A nanobody against a mixed hydrophobic and acidic surface

A site that sets hydrophobic side chains among carboxylates poses two problems: a partner must cover the nonpolar patch and replace the water it strips from the acids. D-alanine--poly(phosphoribitol) ligase subunit 2 from Solirubrobacterales offered such a site, built from helices and loops. All structures and outcomes here came from prediction and may not reflect real binding.

Target sequence: MSGPQALEPIVGDLIREAIQVDVPAVDTDLIETGLLDSLALVTLITELEREFGFQLPLDDFDVERFRTVERIAAFVAEHRPEAEGSAA

Starting nanobody: EVQLVESGGGTVQPGGSLRLSCEVSGTSVRIGLLGWDRQAPGKQRELVATINNNGKINYADSVKGRFAISRDKDKNTVYLEMNNLKPEDTAVYYCDVIYYDYRGGSWGASWGQGTQVTVSS

Computed backbone of the complex, before any changes:
């Protein structure tokens, strides 16, 4: 498996480690459930950039990309530098 | 350091309206996201609305269609217009910012003191 779905367990683990939140499903809305506030989001962004080696676009910050583990994984797949053998 | 000063809270009846204001100031930072969080009694703090540098807006589903966030580019002020208020909107509302600090090379967050909004019949 080489698509964004392969990143979902990694993103879930990173959320648990970074902001102390166990997300029950990959489609759980982190904003609507109150699991992700502004501080948690900053912490998450910092760890995503460190783990995956990219920089968030400062001028096009899109909260919708962070609503779920699925969306975060898709965002990471789109922005990380790896392209070999995957849809990245 | 980023500083945020909120105003505009108060008590209204259900169906009423309020406009919150927040003046944002800071040096050596690039603002990535401005917004409003709220915390109701006995509940966790939650994102309500955000606006980015390109004017892209996001709302929590619970307020979509009732709340409107906007930014005054000249005054570096962010607003939250709240219409058709309901008792479940009762909370302390915090203006907040997600920013990048060029001195430290890191993301940060700041929020104001909060302003109370109470919706009661």

Residues are numbered sequentially along each chain, without an antibody numbering scheme. At the start, the binder's CDR3 lay against the target's helical face around Leu41, Val42 and Ile45, while CDR1 and CDR2 met the loop running from Leu58 to Asp62. Each round mutated the current lead, initially this nanobody.

Round 1 changed Leu33 to Phe and Asn53 to Gln, and engagement with the target likely faded. In CDR1, Phe33 kept leucine's contact with target Phe61 and added Leu41. In CDR2, the longer Gln53 lost the hydrogen bond to target Asp59 and found no lasting partner. Either mutation could have been responsible.

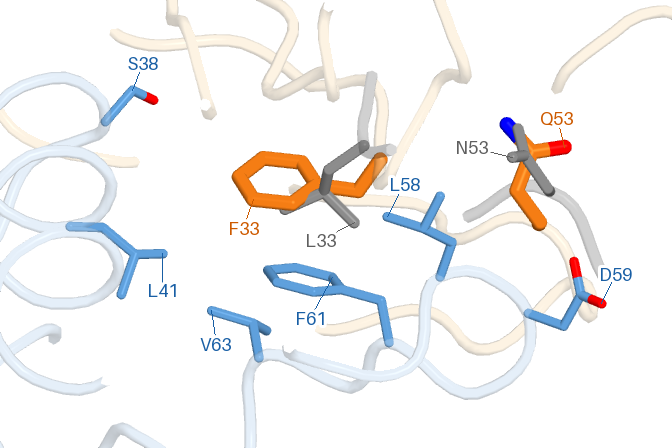
Leu33 to Phe and Asn53 to Gln near target Leu41, Asp59 and Phe61, with old side chains gray, new ones orange and target residues blue. Only one of the repeated predictions is pictured each time, with dashes for its possible hydrogen bonds; the description keeps to bonds found in a majority of the models.

When Lys56 to Pro was introduced in round 2, the predicted complex was weaker. This CDR2 lysine had formed a salt bridge with target Asp62, and the variant could not be placed reliably. Proline removes the charge but also constrains the backbone, which may have distorted the loop.

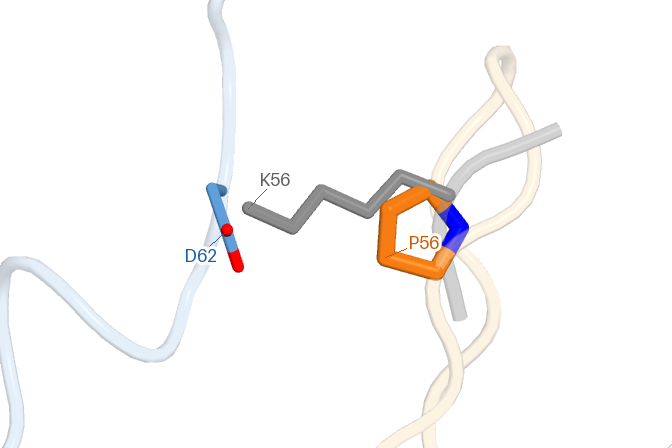
Lys56 to Pro beside target Asp62.

Round 3 combined Lys56 to Gln with Tyr100 to Asn, and the variant was expected to associate about as readily as the current lead. Gln56 only grazed target Asp62, and Asn100 in CDR3 gave up most of tyrosine's packing on target Leu58. The salt bridge thus seemed dispensable, pointing to the backbone as proline's problem.

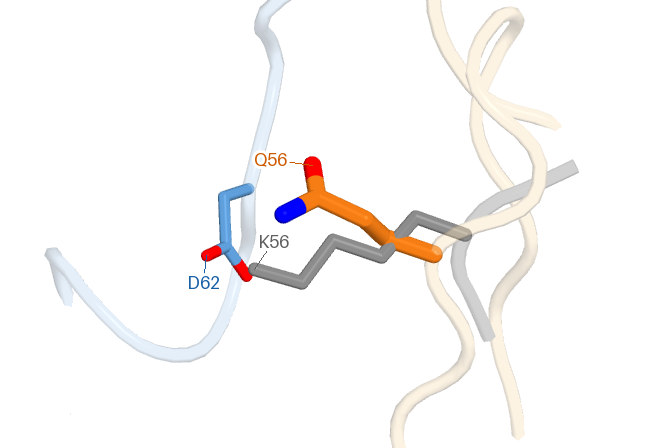
Lys56 to Gln beside target Asp62.

Round 4 changed Ile98 to Tyr and Ala109 to Gln, and predicted affinity decreased. In CDR3, Ile98 had rested on target Ser38, Leu41, Val42 and Phe61, and Ala109 on Val42. Larger, more polar side chains may have crowded this patch, but no dependable structure emerged to show it.

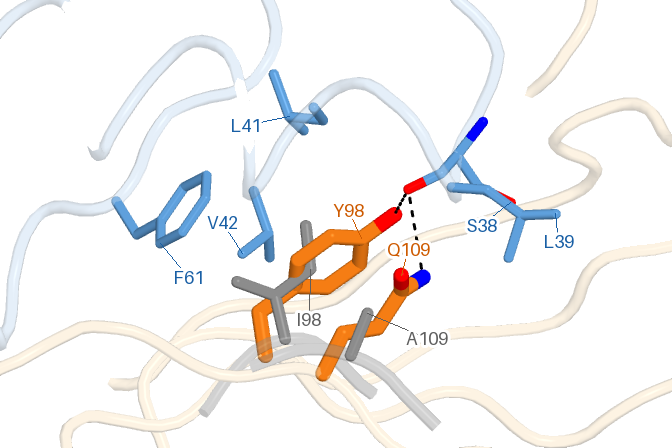
Ile98 to Tyr and Ala109 to Gln near target Leu41, Val42 and Phe61.

With Arg30 to Leu and Gly108 to Lys in place in round 5, modelled binding was about as good as the current lead's. Leu30 in CDR1 still packed on target Leu58 but could not keep arginine's salt bridge to Asp59. Lys108, like glycine, merely brushed target Val42. Binder Asn53 also lost its hydrogen bond to Asp59, without evident net cost.

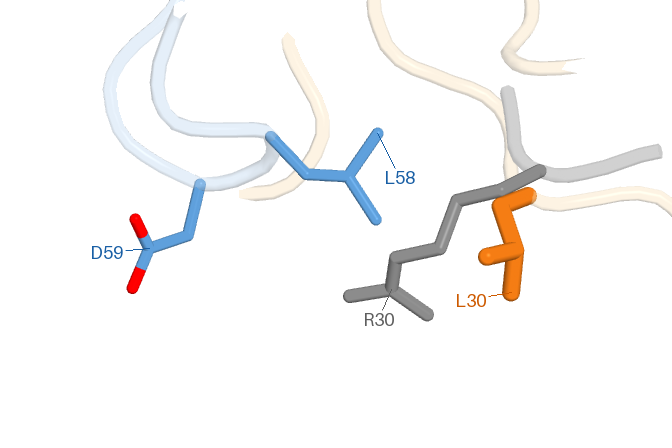
Arg30 to Leu beside target Leu58 and Asp59.

Round 6 changed Gly32 to Tyr and Leu33 to Trp, and engagement likely remained steady. Where glycine had made little contact, Tyr32 packed on target Leu58 and hydrogen-bonded to its backbone. Trp33 spread from target Phe61 to Ser38, Leu41 and Val63. However, binder Arg30 left Leu58 and Asn53 lost its hydrogen bond, perhaps cancelling the gains.

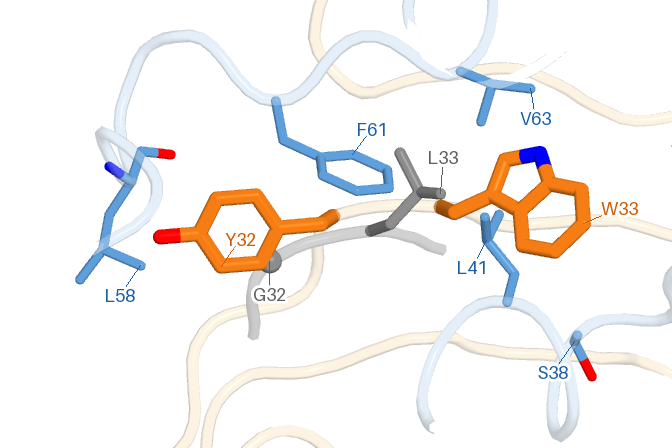
Gly32 to Tyr and Leu33 to Trp near target Leu41, Leu58 and Phe61.

When Asn58 to Gly was introduced in round 7, the predicted complex was essentially no different. This CDR2 position lost its hydrogen bond to target Asp62 and most of its packing on Val63 and Glu64. Among other shifts, binder Tyr100 traded packing on target Leu58 for a hydrogen bond to Gln55. The asparagine apparently contributed little on balance.

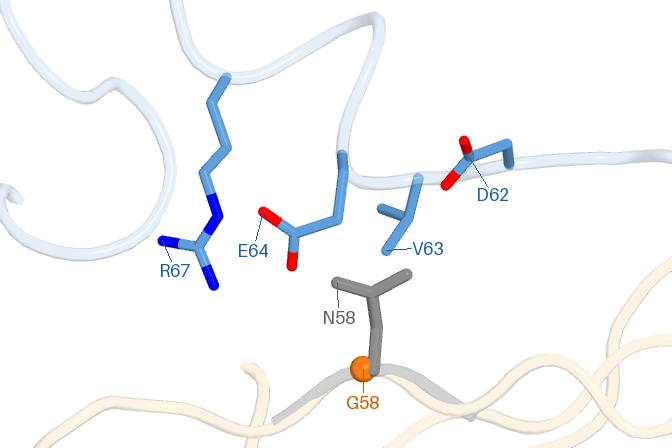
Asn58 to Gly near target Asp62, Val63 and Glu64.

Round 8 paired Asn52 to Arg with Asn53 to Phe, and the variant was expected to associate far less readily. These CDR2 asparagines had hydrogen-bonded to the backbone of target Phe61 and to Asp59, respectively. The variant's position was uncertain, but two bulky replacements plausibly disrupted a close polar fit.

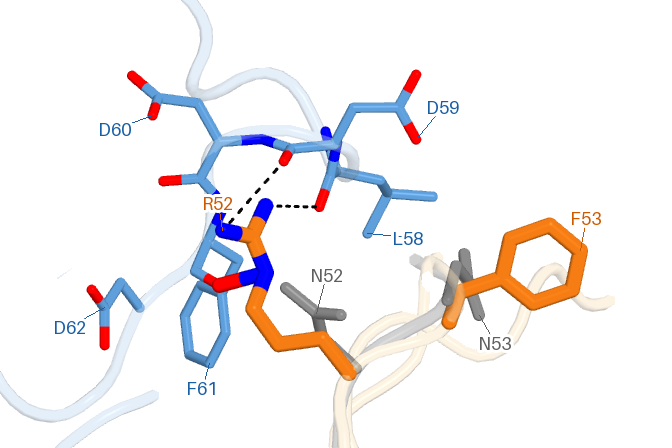
Asn52 to Arg and Asn53 to Phe along the target loop from Leu58 to Asp62.

Round 9 changed Asn53 to Arg and Ile98 to Met, and computed affinity fell. Arg53 replaced the hydrogen bond to target Asp59 with a salt bridge, while Met98 kept target Leu41, Val42 and Phe61 but lost Ser38. Both side chains are more flexible than the originals and may have cost more to immobilize.

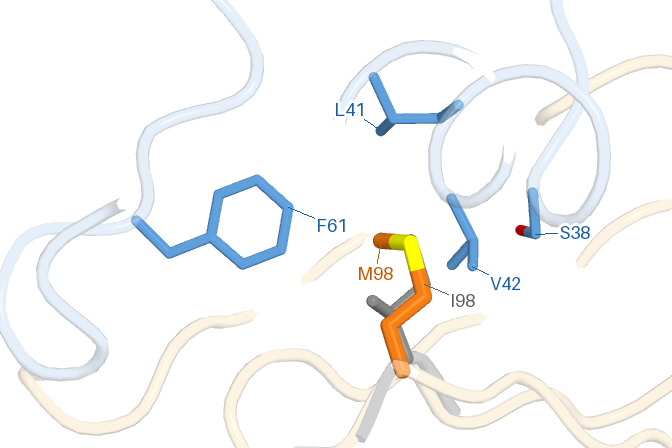
Ile98 to Met near target Ser38, Leu41, Val42 and Phe61.

With Tyr100 to Trp in place in round 10, the target was predicted to be engaged better, and this variant became the current lead. Both rings packed on target Leu58, so no new partner explained the gain. The broader indole may have covered the leucine more fully.

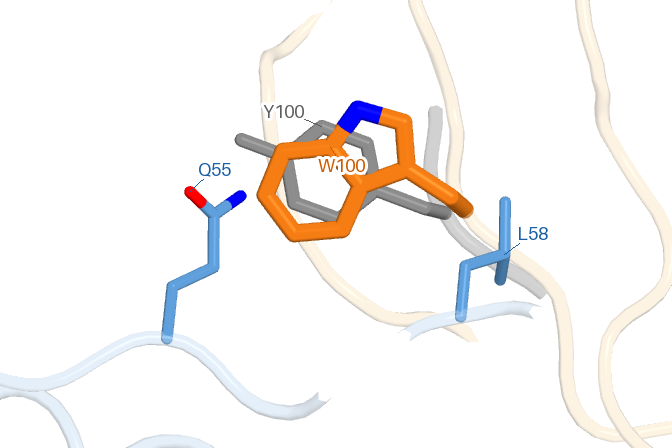
Tyr100 to Trp near target Gln55 and Leu58.

Round 11 changed Asn58 to Ser and Ser106 to Arg; engagement likely intensified, and both were carried forward. In the current lead, Asn58 had packed only on target Glu64. Ser58 hydrogen-bonded to that acid and also touched Val63. Position 106 in CDR3 had no persistent contact before or after, although a positive charge might suit an acidic target from a distance. Their contributions were not separated.

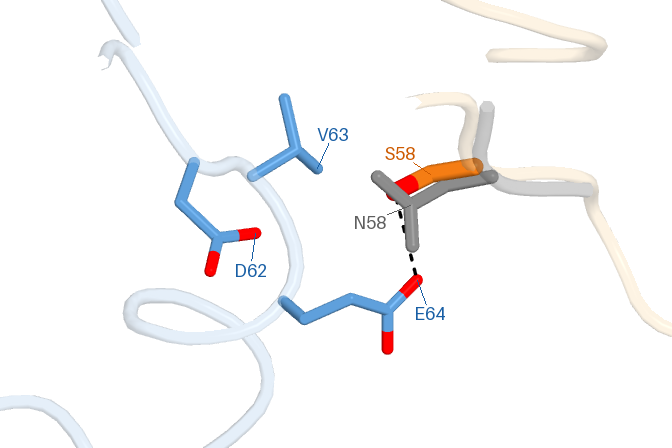
Asn58 to Ser near target Val63 and Glu64.

When Asp96 to Gln and Ala109 to Leu were introduced in round 12, the predicted complex was far tighter, and both were kept. Gln96 in CDR3 gave up aspartate's hydrogen bond to target Ser38, while Leu109 packed on target Ser38 and Leu39 instead of Val42. An unfavorable approach between binder Asp37 and target Asp37 also disappeared. Added nonpolar packing and reduced negative charge could both have helped.

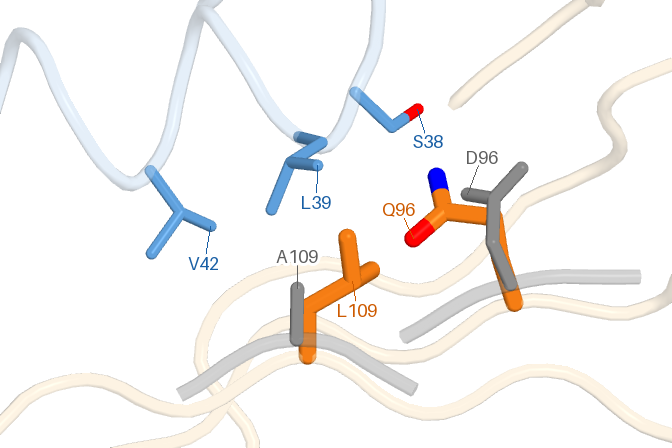
Asp96 to Gln and Ala109 to Leu near target Ser38, Leu39 and Val42.

Round 13 combined Gly32 to Met with Ile98 to Val, and the variant was expected to associate less readily. Met32 gained packing on target Leu58 and Phe61, but the shorter Val98 held only Val42, losing Leu41 and Phe61. Binder Asn52 and Trp107 also left Phe61, suggesting a looser hydrophobic center.

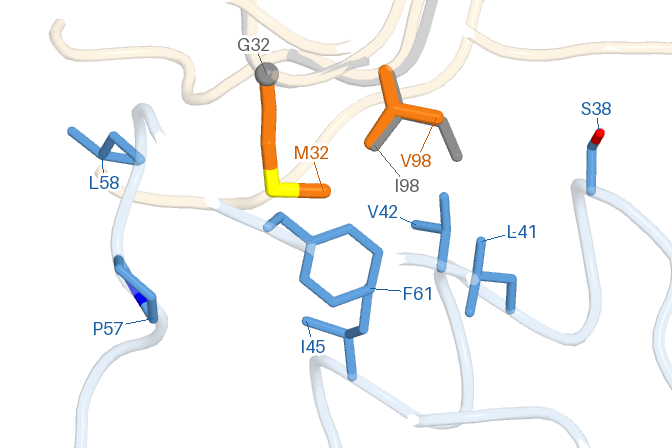
Gly32 to Met and Ile98 to Val near target Leu41, Val42, Leu58 and Phe61.

Round 14 changed Thr50 to Ile, and predicted affinity decreased. Both side chains at this CDR2 position packed on target Val63. Despite some new contacts elsewhere, binder Ile98 lost target Phe61, Trp107 lost target Leu56, and Lys56 lost its salt bridge to Asp62. The extra bulk may have shifted the binder's seating.

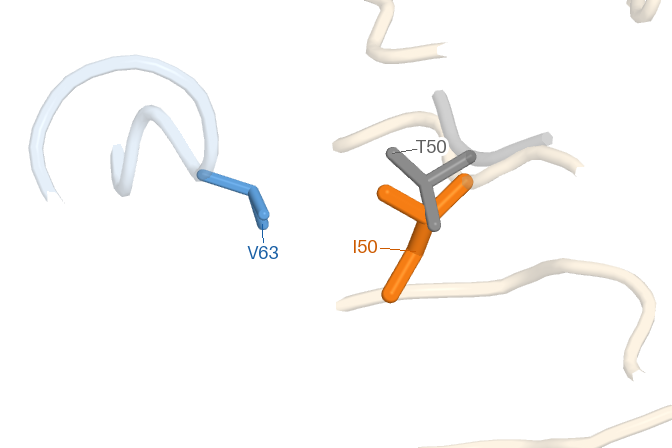
Thr50 to Ile beside target Val63.

With Leu33 to Arg and Asn53 to Met in place in round 15, modelled binding was far worse. Arg33 hydrogen-bonded to target Ser38 and stayed on Phe61 but lost Val63, as did binder Thr50 and Ser58. Met53 let go of target Asp59. A charge among nonpolar residues and a missing polar partner were both plausible costs.

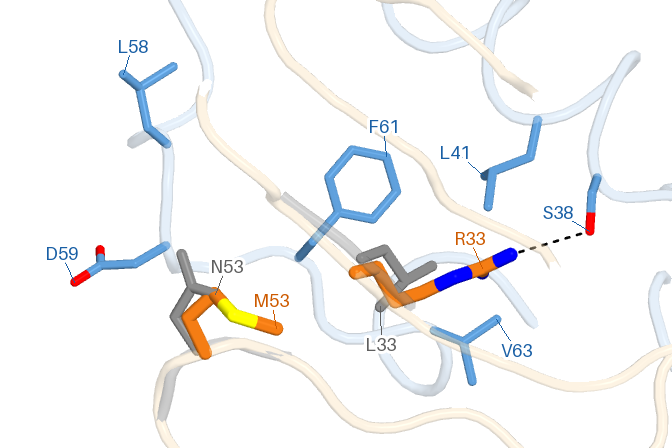
Leu33 to Arg and Asn53 to Met near target Ser38, Asp59, Phe61 and Val63.

Round 16 changed Ser58 to Arg, and engagement likely faded sharply. Arginine formed salt bridges with target Glu32 and Glu64 but sacrificed serine's packing on Val63 and hydrogen bonds to Glu64 and Arg67. The backbone of binder Tyr59 also lost its bond to Arg67. Since glycine had been tolerated here, excess size was a likely cause.

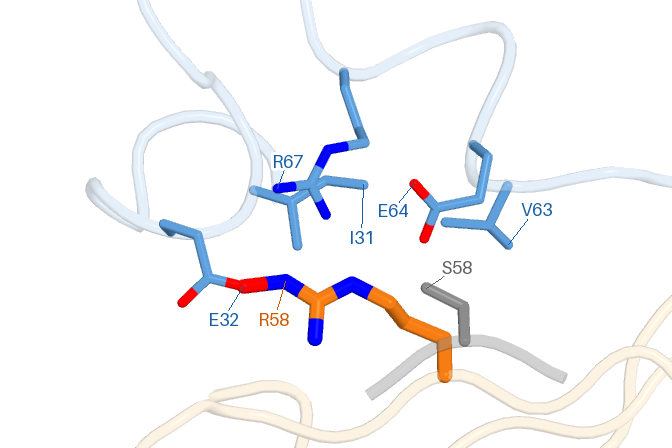
Ser58 to Arg near target Glu32, Val63, Glu64 and Arg67.

When Arg30 to Asn and Trp100 to Gln were introduced in round 17, the predicted complex was weaker. Both new residues still touched target Leu58, but Asn30 lost the salt bridge to Asp59 and Gln100 lost tryptophan's packing on Gln55. Rounds 5 and 10 made the missing indole the likelier cause, without proving it.

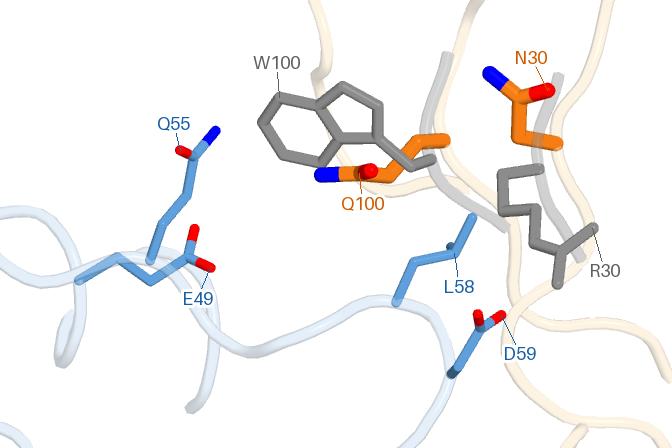
Arg30 to Asn and Trp100 to Gln near target Gln55, Leu58 and Asp59.

The best design was that of round 12, carrying Asn58 to Ser, Asp96 to Gln, Tyr100 to Trp, Ser106 to Arg and Ala109 to Leu. Its interface was modelled confidently, and it was predicted to bind far better than the start.

Final nanobody: EVQLVESGGGTVQPGGSLRLSCEVSGTSVRIGLLGWDRQAPGKQRELVATINNNGKISYADSVKGRFAISRDKDKNTVYLEMNNLKPEDTAVYYCQVIYWDYRGGRWGLSWGQGTQVTVSS

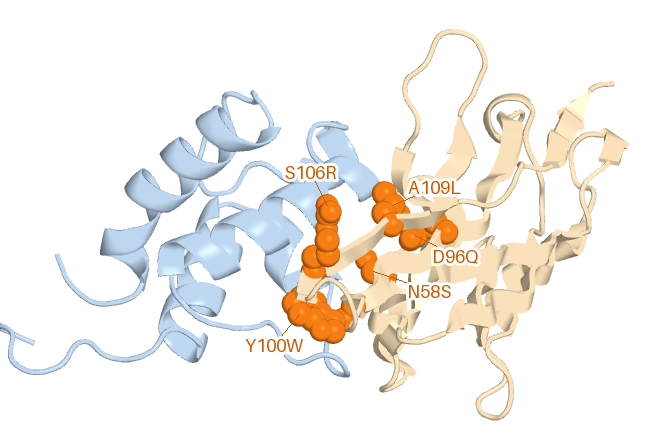
The final complex, with the target pale blue, the binder pale orange and side chains that differ from the start as orange spheres.

The predictions favored hydrophobic cover of the target's center. Binder Ile98 lay on Leu41, Val42 and Phe61, Leu33 on Phe61 and Val63, Trp107 across Ile45, Leu56, Leu58 and Phe61, and Trp100 on Gln55 and Leu58. Leu109 beside target Leu39, together with a neutral residue at binder position 96, gave the largest gain.

Along the acidic rim, they favored compact polar side chains at binder positions 50, 52, 53 and 58. Every variant replacing Asn53 or Ile98 did worse, though always with a second mutation. Proline at binder position 56, arginine at 58 and isoleucine at 50 were each disfavored alone, and arginine at 33 was suspect. New salt bridges did not rescue the variants that made them, so close fit appeared to matter more than pairing every target acid with a positive charge.